A helical surface that mixes exposed hydrophobic side chains with charged and polar ones poses a double problem: a binder must cover the former while giving the latter partners to replace water. The target here, a rubrerythrin diiron-binding domain-containing protein from an Aerophobetes bacterium, presents such a surface to an antibody Fv.

Target sequence: MTEKEKLLLALKSALDLEEDFIVKLVPIYQSLVRFSELSEKEKKYVENILSIMESDSVEHKRIVESLIKKIKMEEKDGYQEDAL

Starting design: VH: QVQLQQSDAELVKPGASVKISCKASGYDFDFIIMHWVKQKPEQGLEWIGYIFDDISRTKYNEKFKGKATLTADKSSSTAYMQLNSLTSEDSAVYFCKMHGTPYWGQGTTLTVSS VL: DIVMTQSQKFMSTSLGNRVSVTCKASQNVGYSVAWFQQKPGQSPKTLIYSASNRASGVPDRFTGSGSGTDFTLTINNVQSEDLAEYFCQQYYSYPFTFGGGTKLEIK

Backbone model:
């Protein structure tokens, strides 16, 4: 497996983690907060945190997708940065 | 009842800076994510960014990085937005808005004129 | 940036009628949409968050629906105090963006 292929697999794994958080974990935590014994202020606070974390994950996903696209489109890359 | 009281309207010259305040009352400031929004009469609403002081977090719309600086003072329950290097394009009404609630400030009108 | 499109800039209706304000996102935003009401000369007020959840103190004649790219704010039994401009906003992806607004006129 080439170094390029290893990097693409790692970036794909990062995408999967962000997607799992957005699609699976956020709804689970929202449900846990909804049915908790927390006060209304505490529920709102946690909901606000979850909202910001979700938006951050969407941003991370977009950045990783952009990186993958750039790497796949790079045909003329003549640099080998292996020595460091 | 929660209230967001913003500072008074400003008339300033190009190149100046202003600092708009937004004081929260009736709510625990430790739990506040404060957004800032720009409204021009014919261009609608633009999100500037937010500050979540509890975790020392600020987030900016890329369009406003370098233009706006968001800060907060927990002891006075006040969020601030500083706008630098003002031009006529910065003339607008600016609102603070509390995340996840119906509450908005009353707006601060900024007029940048020679 | 995700563009939020409100295709009708103006709408006119009569007291007691039902009106629907639409908003279309340029890409999937899940349920992360809010609706705001801005009466003339006033600051906005949040009506709906998470596409369909009414904010505290909002009358139940206001309902939100939709997910993904297509969202609707429905006002049942329109009252005279509903004279306002209505905006949608997505908060799924940075930067958060607003629709252009729909002005509701009451005959």

All structures and binding outcomes are computed, not measured. Residues are numbered sequentially along each chain, without an antibody numbering scheme.

Initially, the heavy chain covers target Tyr45, Asn48, Ile49 and Ile52, and its Arg57 and Lys59 form salt bridges with target Asp56 and Glu59, respectively. The light-chain CDR-L3 loop meets the target from Ser55 to Arg62.

In the first round, the predicted outcome for heavy-chain Phe31Tyr is a gain over the starting design. This CDR-H1 ring still rests against target Tyr45 and now hydrogen-bonds to target Asn48, plausibly through the added hydroxyl. Heavy-chain Ile33 loses contact with target Ile52, and light-chain Tyr91 its backbone hydrogen bond to target Ser55. The substitution is kept.

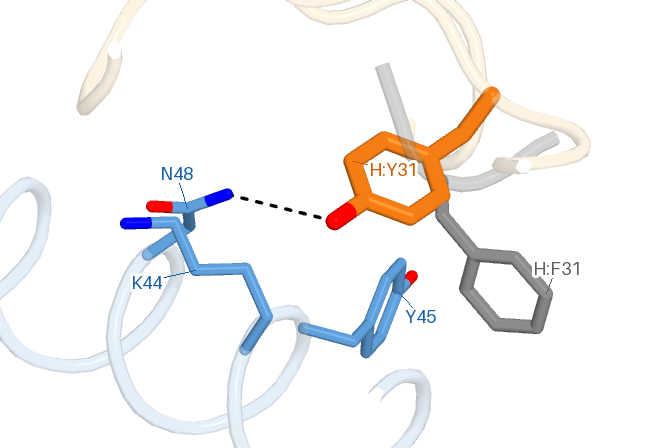
Heavy-chain Phe31Tyr near target Lys44, Tyr45 and Asn48, with the old side chain gray, the new one orange and target residues blue. These views use one predicted model apiece and draw its polar contacts as dashes; the text follows the consensus of the predictions, so the two can differ.

Following heavy-chain Ile33Val, the target is expected to be bound about as well as by the best design so far. The shorter CDR-H1 side chain only grazes target Asn48, but heavy-chain Phe52 now packs there, perhaps compensating. Isoleucine stays.

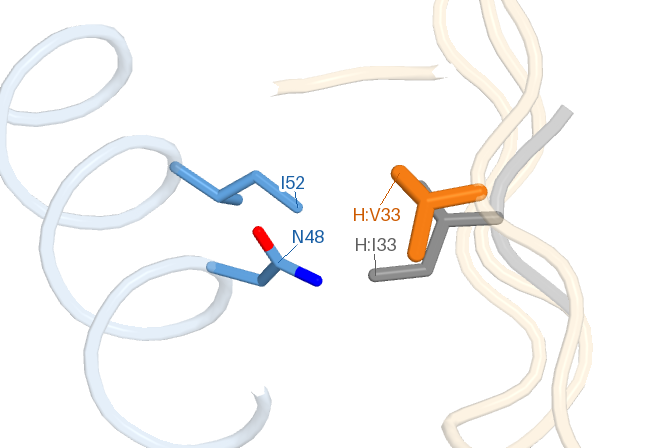
Heavy-chain Ile33Val with target Asn48 and Ile52.

Heavy-chain Asp54Asn gives a better predicted binder and is carried forward. This CDR-H2 residue keeps its hydrogen bond to target Tyr45, though it no longer packs against the ring. A neutral amide may cost less to desolvate here than a carboxylate. Nearby, heavy-chain Tyr31 trades its hydrogen bond to target Asn48 for contact with target Lys41, while heavy-chain His99 gains a backbone hydrogen bond to that asparagine.

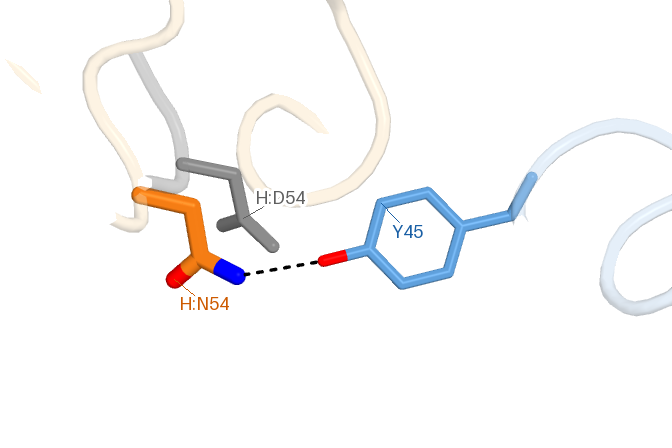
Heavy-chain Asp54Asn with target Tyr45.

With heavy-chain Gly100Leu, the modelled complex is more stable, and this becomes the best design so far. Both residues make the same backbone hydrogen bond from CDR-H3 to target Lys44, and the leucine side chain adds no steady contact, so the contacts do not explain the gain. Leucine may help shape the loop.

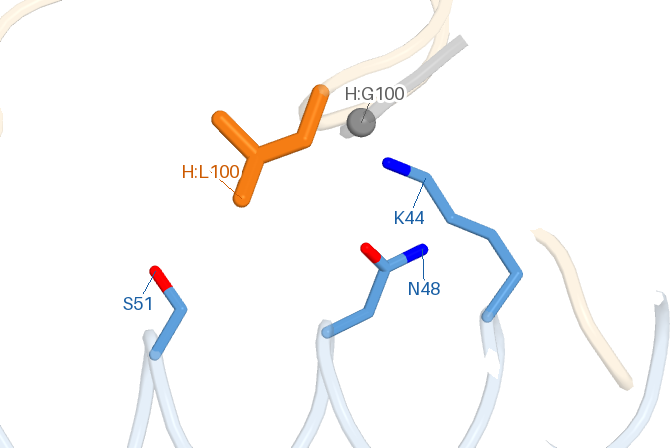
Heavy-chain Gly100Leu with target Lys44, Asn48 and Ser51.

The light-chain Phe96Leu variant is predicted to be a weaker binder than the best design so far. Phenylalanine in CDR-L3 lies against target Ser55, whereas leucine makes no lasting contact. The ring's reach seems necessary to meet so small a residue, and it is retained.

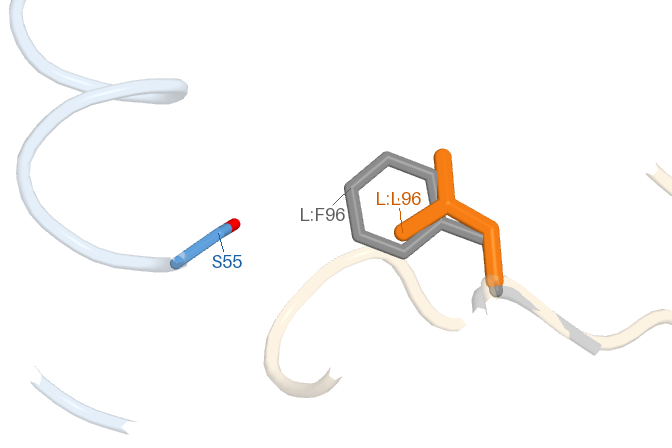
Light-chain Phe96Leu with target Ser55.

The computed effect of heavy-chain Asp53Ala is neutral for binding. Neither side chain at this CDR-H2 position engages the target consistently, which probably explains why removing the charge matters little. Aspartate remains.

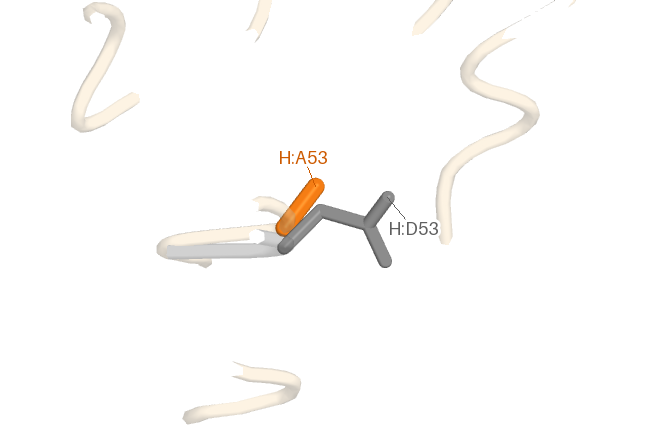
Heavy-chain Asp53Ala, with no target residue close enough to be drawn.

For heavy-chain Phe52Arg, the predicted outcome is a loss against the best design so far. The CDR-H2 phenylalanine covers target Tyr45 and Ile49; arginine merely brushes the latter, and heavy-chain Asn54 loses its hydrogen bond to the tyrosine. A flexible, charged side chain appears ill suited to this hydrophobic patch and is not adopted.

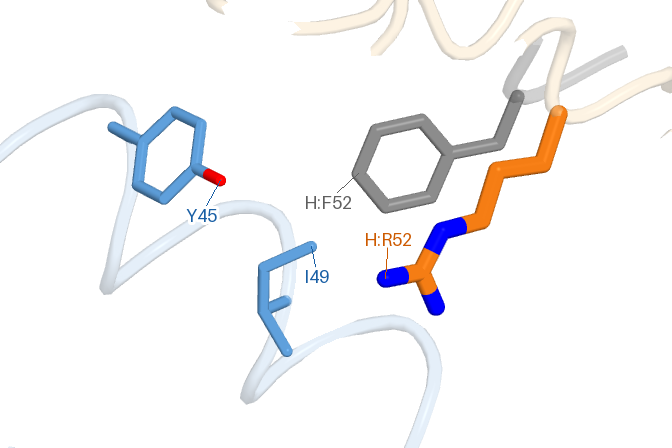
Heavy-chain Phe52Arg with target Tyr45 and Ile49.

Following heavy-chain Tyr50Thr, the target is predicted to be bound far worse. Threonine falls short of target Ile52, which the CDR-H2 tyrosine covers, and heavy-chain Phe52 also comes away from target Tyr45 and Ile49. New CDR-H1 contacts with target Lys41 and Lys44 do not compensate. Tyrosine stays, apparently supporting the whole hydrophobic patch.

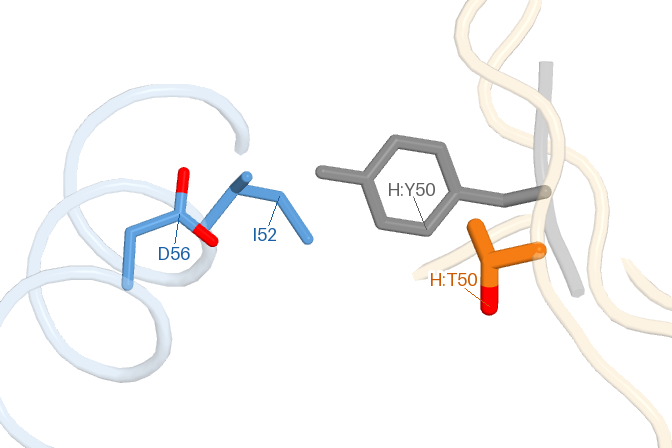
Heavy-chain Tyr50Thr with target Ile52 and Asp56.

Heavy-chain Leu100Ala yields a worse binder in the prediction and is set aside. The backbone hydrogen bond to target Lys44 survives, so the contacts offer no clear cause. As with glycine, a small residue here fares less well than leucine.

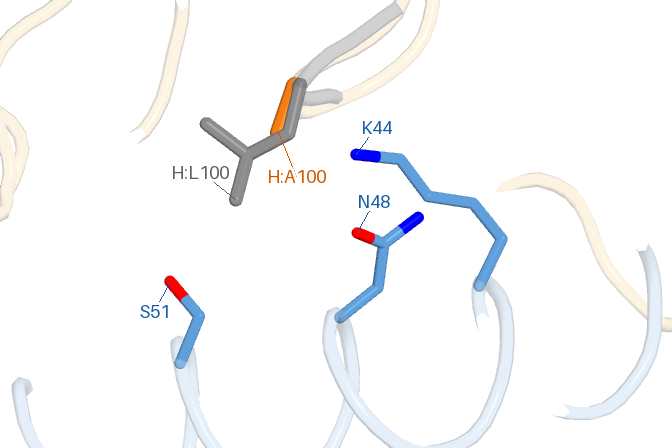
Heavy-chain Leu100Ala with target Lys44, Asn48 and Ser51.

After heavy-chain Ile33Glu, the modelled complex is about equally stable. Glutamate packs against target Asn48, as isoleucine does, and also reaches target Ile52, but heavy-chain His99 loses its packing on that asparagine and its hydrogen bond to target Ser51. Gains and losses may cancel, and isoleucine is kept.

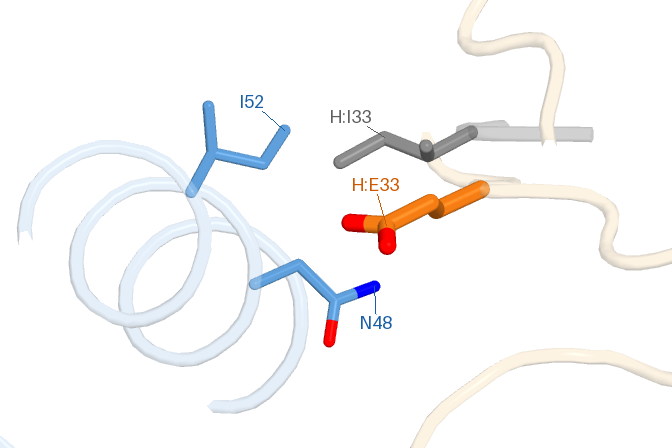
Heavy-chain Ile33Glu with target Asn48 and Ile52.

The light-chain Tyr94His variant is expected to bind more weakly than the best design so far. The CDR-L3 tyrosine spans target Ser55, Asp56 and Glu59 and hydrogen-bonds to Asp56. Histidine hydrogen-bonds to target Ser55 and Glu59 instead and preserves the backbone bond to target Arg62, but packs only against the serine. The smaller ring probably covers too little, and it is rejected.

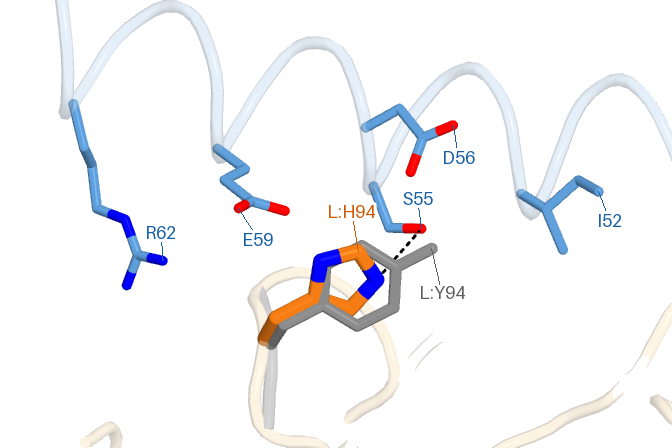
Light-chain Tyr94His with target Ile52, Ser55, Asp56, Glu59 and Arg62.

The effect of light-chain Tyr94Arg is computed to be unfavorable. Arginine forms a salt bridge with target Asp56 and a hydrogen bond to target Ser55, yet the ring's packing disappears, as does the bridge from heavy-chain Lys59 to target Glu59. Polar contacts again seem unable to replace broad coverage, so tyrosine remains.

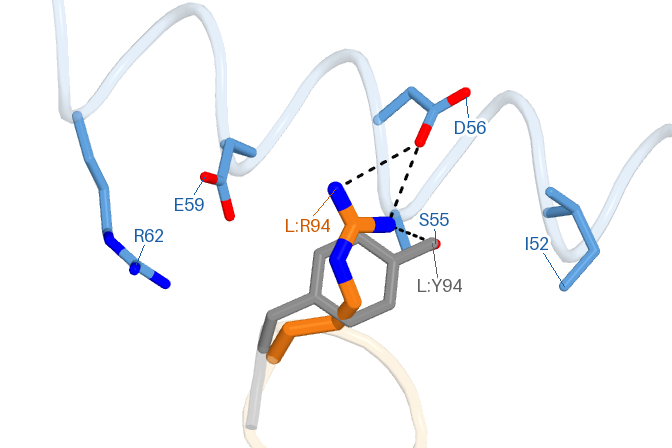
Light-chain Tyr94Arg with target Ile52, Ser55, Asp56, Glu59 and Arg62.

For light-chain Tyr92Ala, the predicted result is a loss. This CDR-L3 tyrosine leans on target Val58, whereas alanine makes only glancing contact with target Ser55 and Val58. A methyl group is likely too small to shield the valine, and the substitution is dropped.

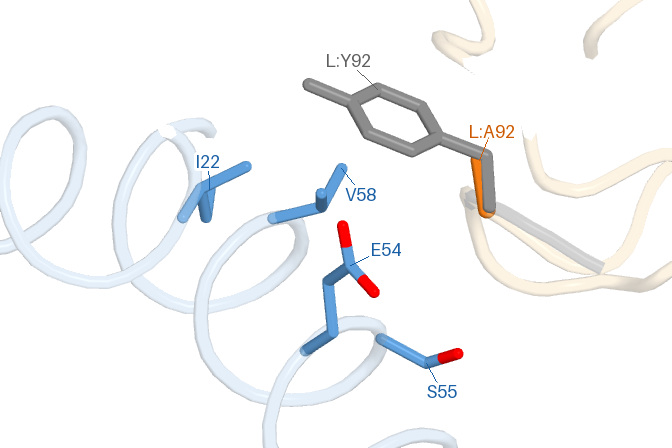
Light-chain Tyr92Ala with target Ile22, Glu54, Ser55 and Val58.

Following heavy-chain Asn54Asp, which restores the starting residue, the target is expected to be bound worse than by the best design so far. Both side chains hydrogen-bond to target Tyr45, so the preference more likely reflects charge than that bond. Asparagine is retained.

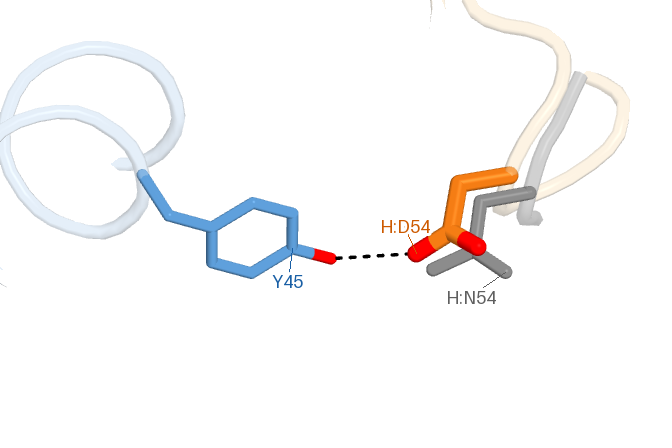
Heavy-chain Asn54Asp with target Tyr45.

Heavy-chain Leu100Pro makes a worse predicted binder. Proline, which has no backbone NH, touches target Lys44 without the hydrogen bond that leucine makes. Heavy-chain Ile33 and His99 also stop packing against target Asn48, and heavy-chain Asn54 loses its bond to target Tyr45, suggesting a wider disturbance. Leucine stays.

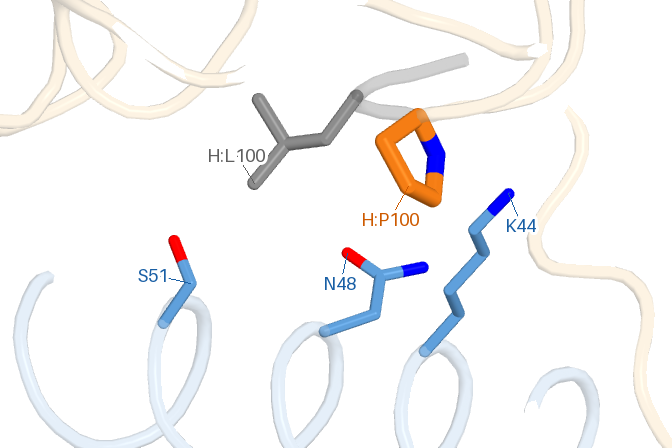
Heavy-chain Leu100Pro with target Lys44, Asn48 and Ser51.

With light-chain Tyr92Phe, the complex is computed to be about as stable as before. Phenylalanine maintains contact with target Val58 and adds target Ile22 and Glu54. The hydroxyl appears dispensable, but the substitution is not carried forward.

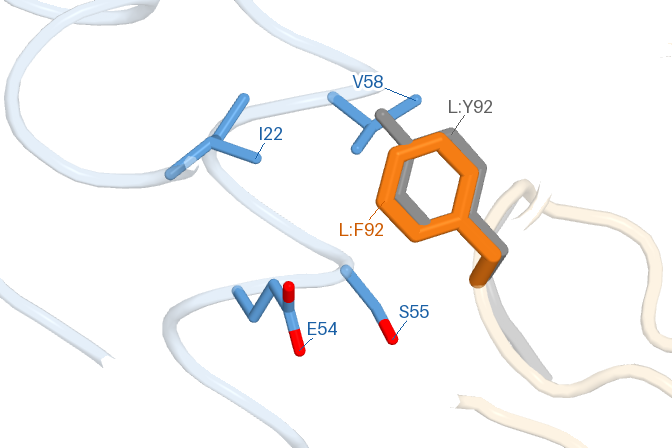
Light-chain Tyr92Phe with target Ile22, Glu54, Ser55 and Val58.

The light-chain Tyr92Leu variant is essentially no different from the best design so far in predicted binding. Leucine sits against target Glu54 and Val58 and makes a backbone hydrogen bond to target Ser55. Together with alanine and phenylalanine, this suggests that hydrophobic bulk matters here more than aromaticity. Tyrosine is left in place.

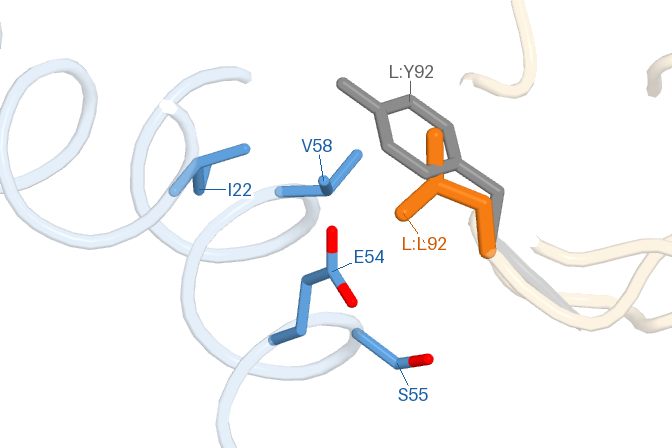
Light-chain Tyr92Leu with target Ile22, Glu54, Ser55 and Val58.

The modelled effect of heavy-chain Tyr31Trp is neutral. Tryptophan preserves the packing against target Lys41 and Tyr45 and extends to target Glu42. The extra ring surface seems to add little, and tyrosine is kept.

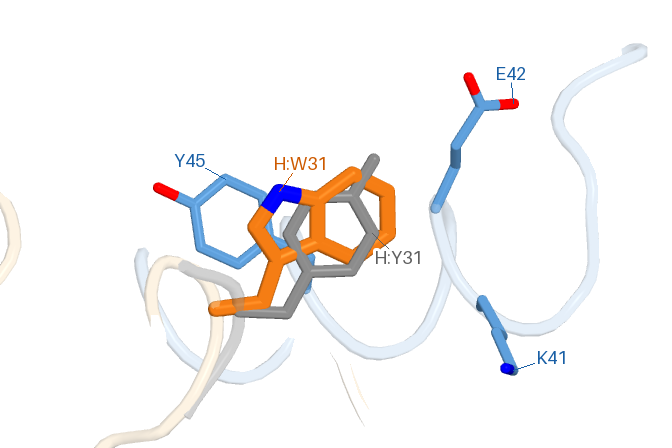
Heavy-chain Tyr31Trp with target Lys41, Glu42 and Tyr45.

The best design overall carries heavy-chain Phe31Tyr/Asp54Asn/Gly100Leu and an unchanged light chain. It is predicted to bind far better than the starting design, although its modelled interface is only moderately confident.

Final design: VH: QVQLQQSDAELVKPGASVKISCKASGYDFDYIIMHWVKQKPEQGLEWIGYIFDNISRTKYNEKFKGKATLTADKSSSTAYMQLNSLTSEDSAVYFCKMHLTPYWGQGTTLTVSS VL: DIVMTQSQKFMSTSLGNRVSVTCKASQNVGYSVAWFQQKPGQSPKTLIYSASNRASGVPDRFTGSGSGTDFTLTINNVQSEDLAEYFCQQYYSYPFTFGGGTKLEIK

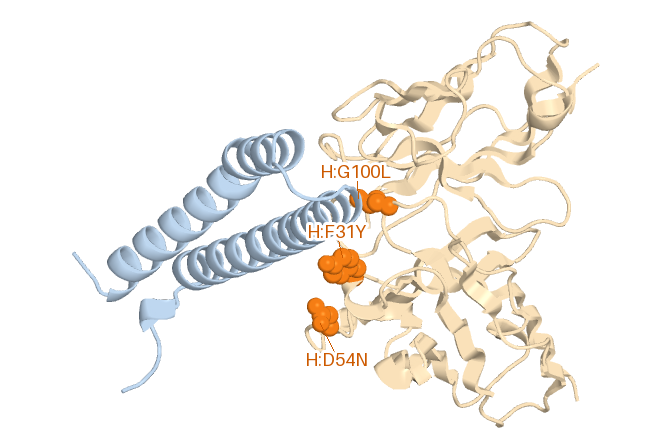
The final complex, with the target pale blue, the binder pale orange and side chains that differ from the start shown as orange spheres.

The predictions favor aromatic coverage of this helical face: heavy-chain Tyr50 on target Ile52, heavy-chain Phe52 on target Tyr45 and Ile49, light-chain Phe96 on target Ser55, and light-chain Tyr94 across target Ser55, Asp56 and Glu59. Target Val58 calls for a bulky residue at light-chain 92, where tyrosine, phenylalanine and leucine serve alike. In the heavy chain, the models prefer tyrosine or tryptophan at 31, neutral asparagine at 54 and, for reasons the contacts leave open, leucine at 100, while 33 and 53 tolerate the substitutions tried. The salt bridges from heavy-chain Arg57 and Lys59 are present in the final model, but neither residue is tested by substitution. The predictions argue against shrinking the central rings or exchanging them for arginine, against aspartate at heavy-chain 54, and against glycine, alanine or proline at heavy-chain 100.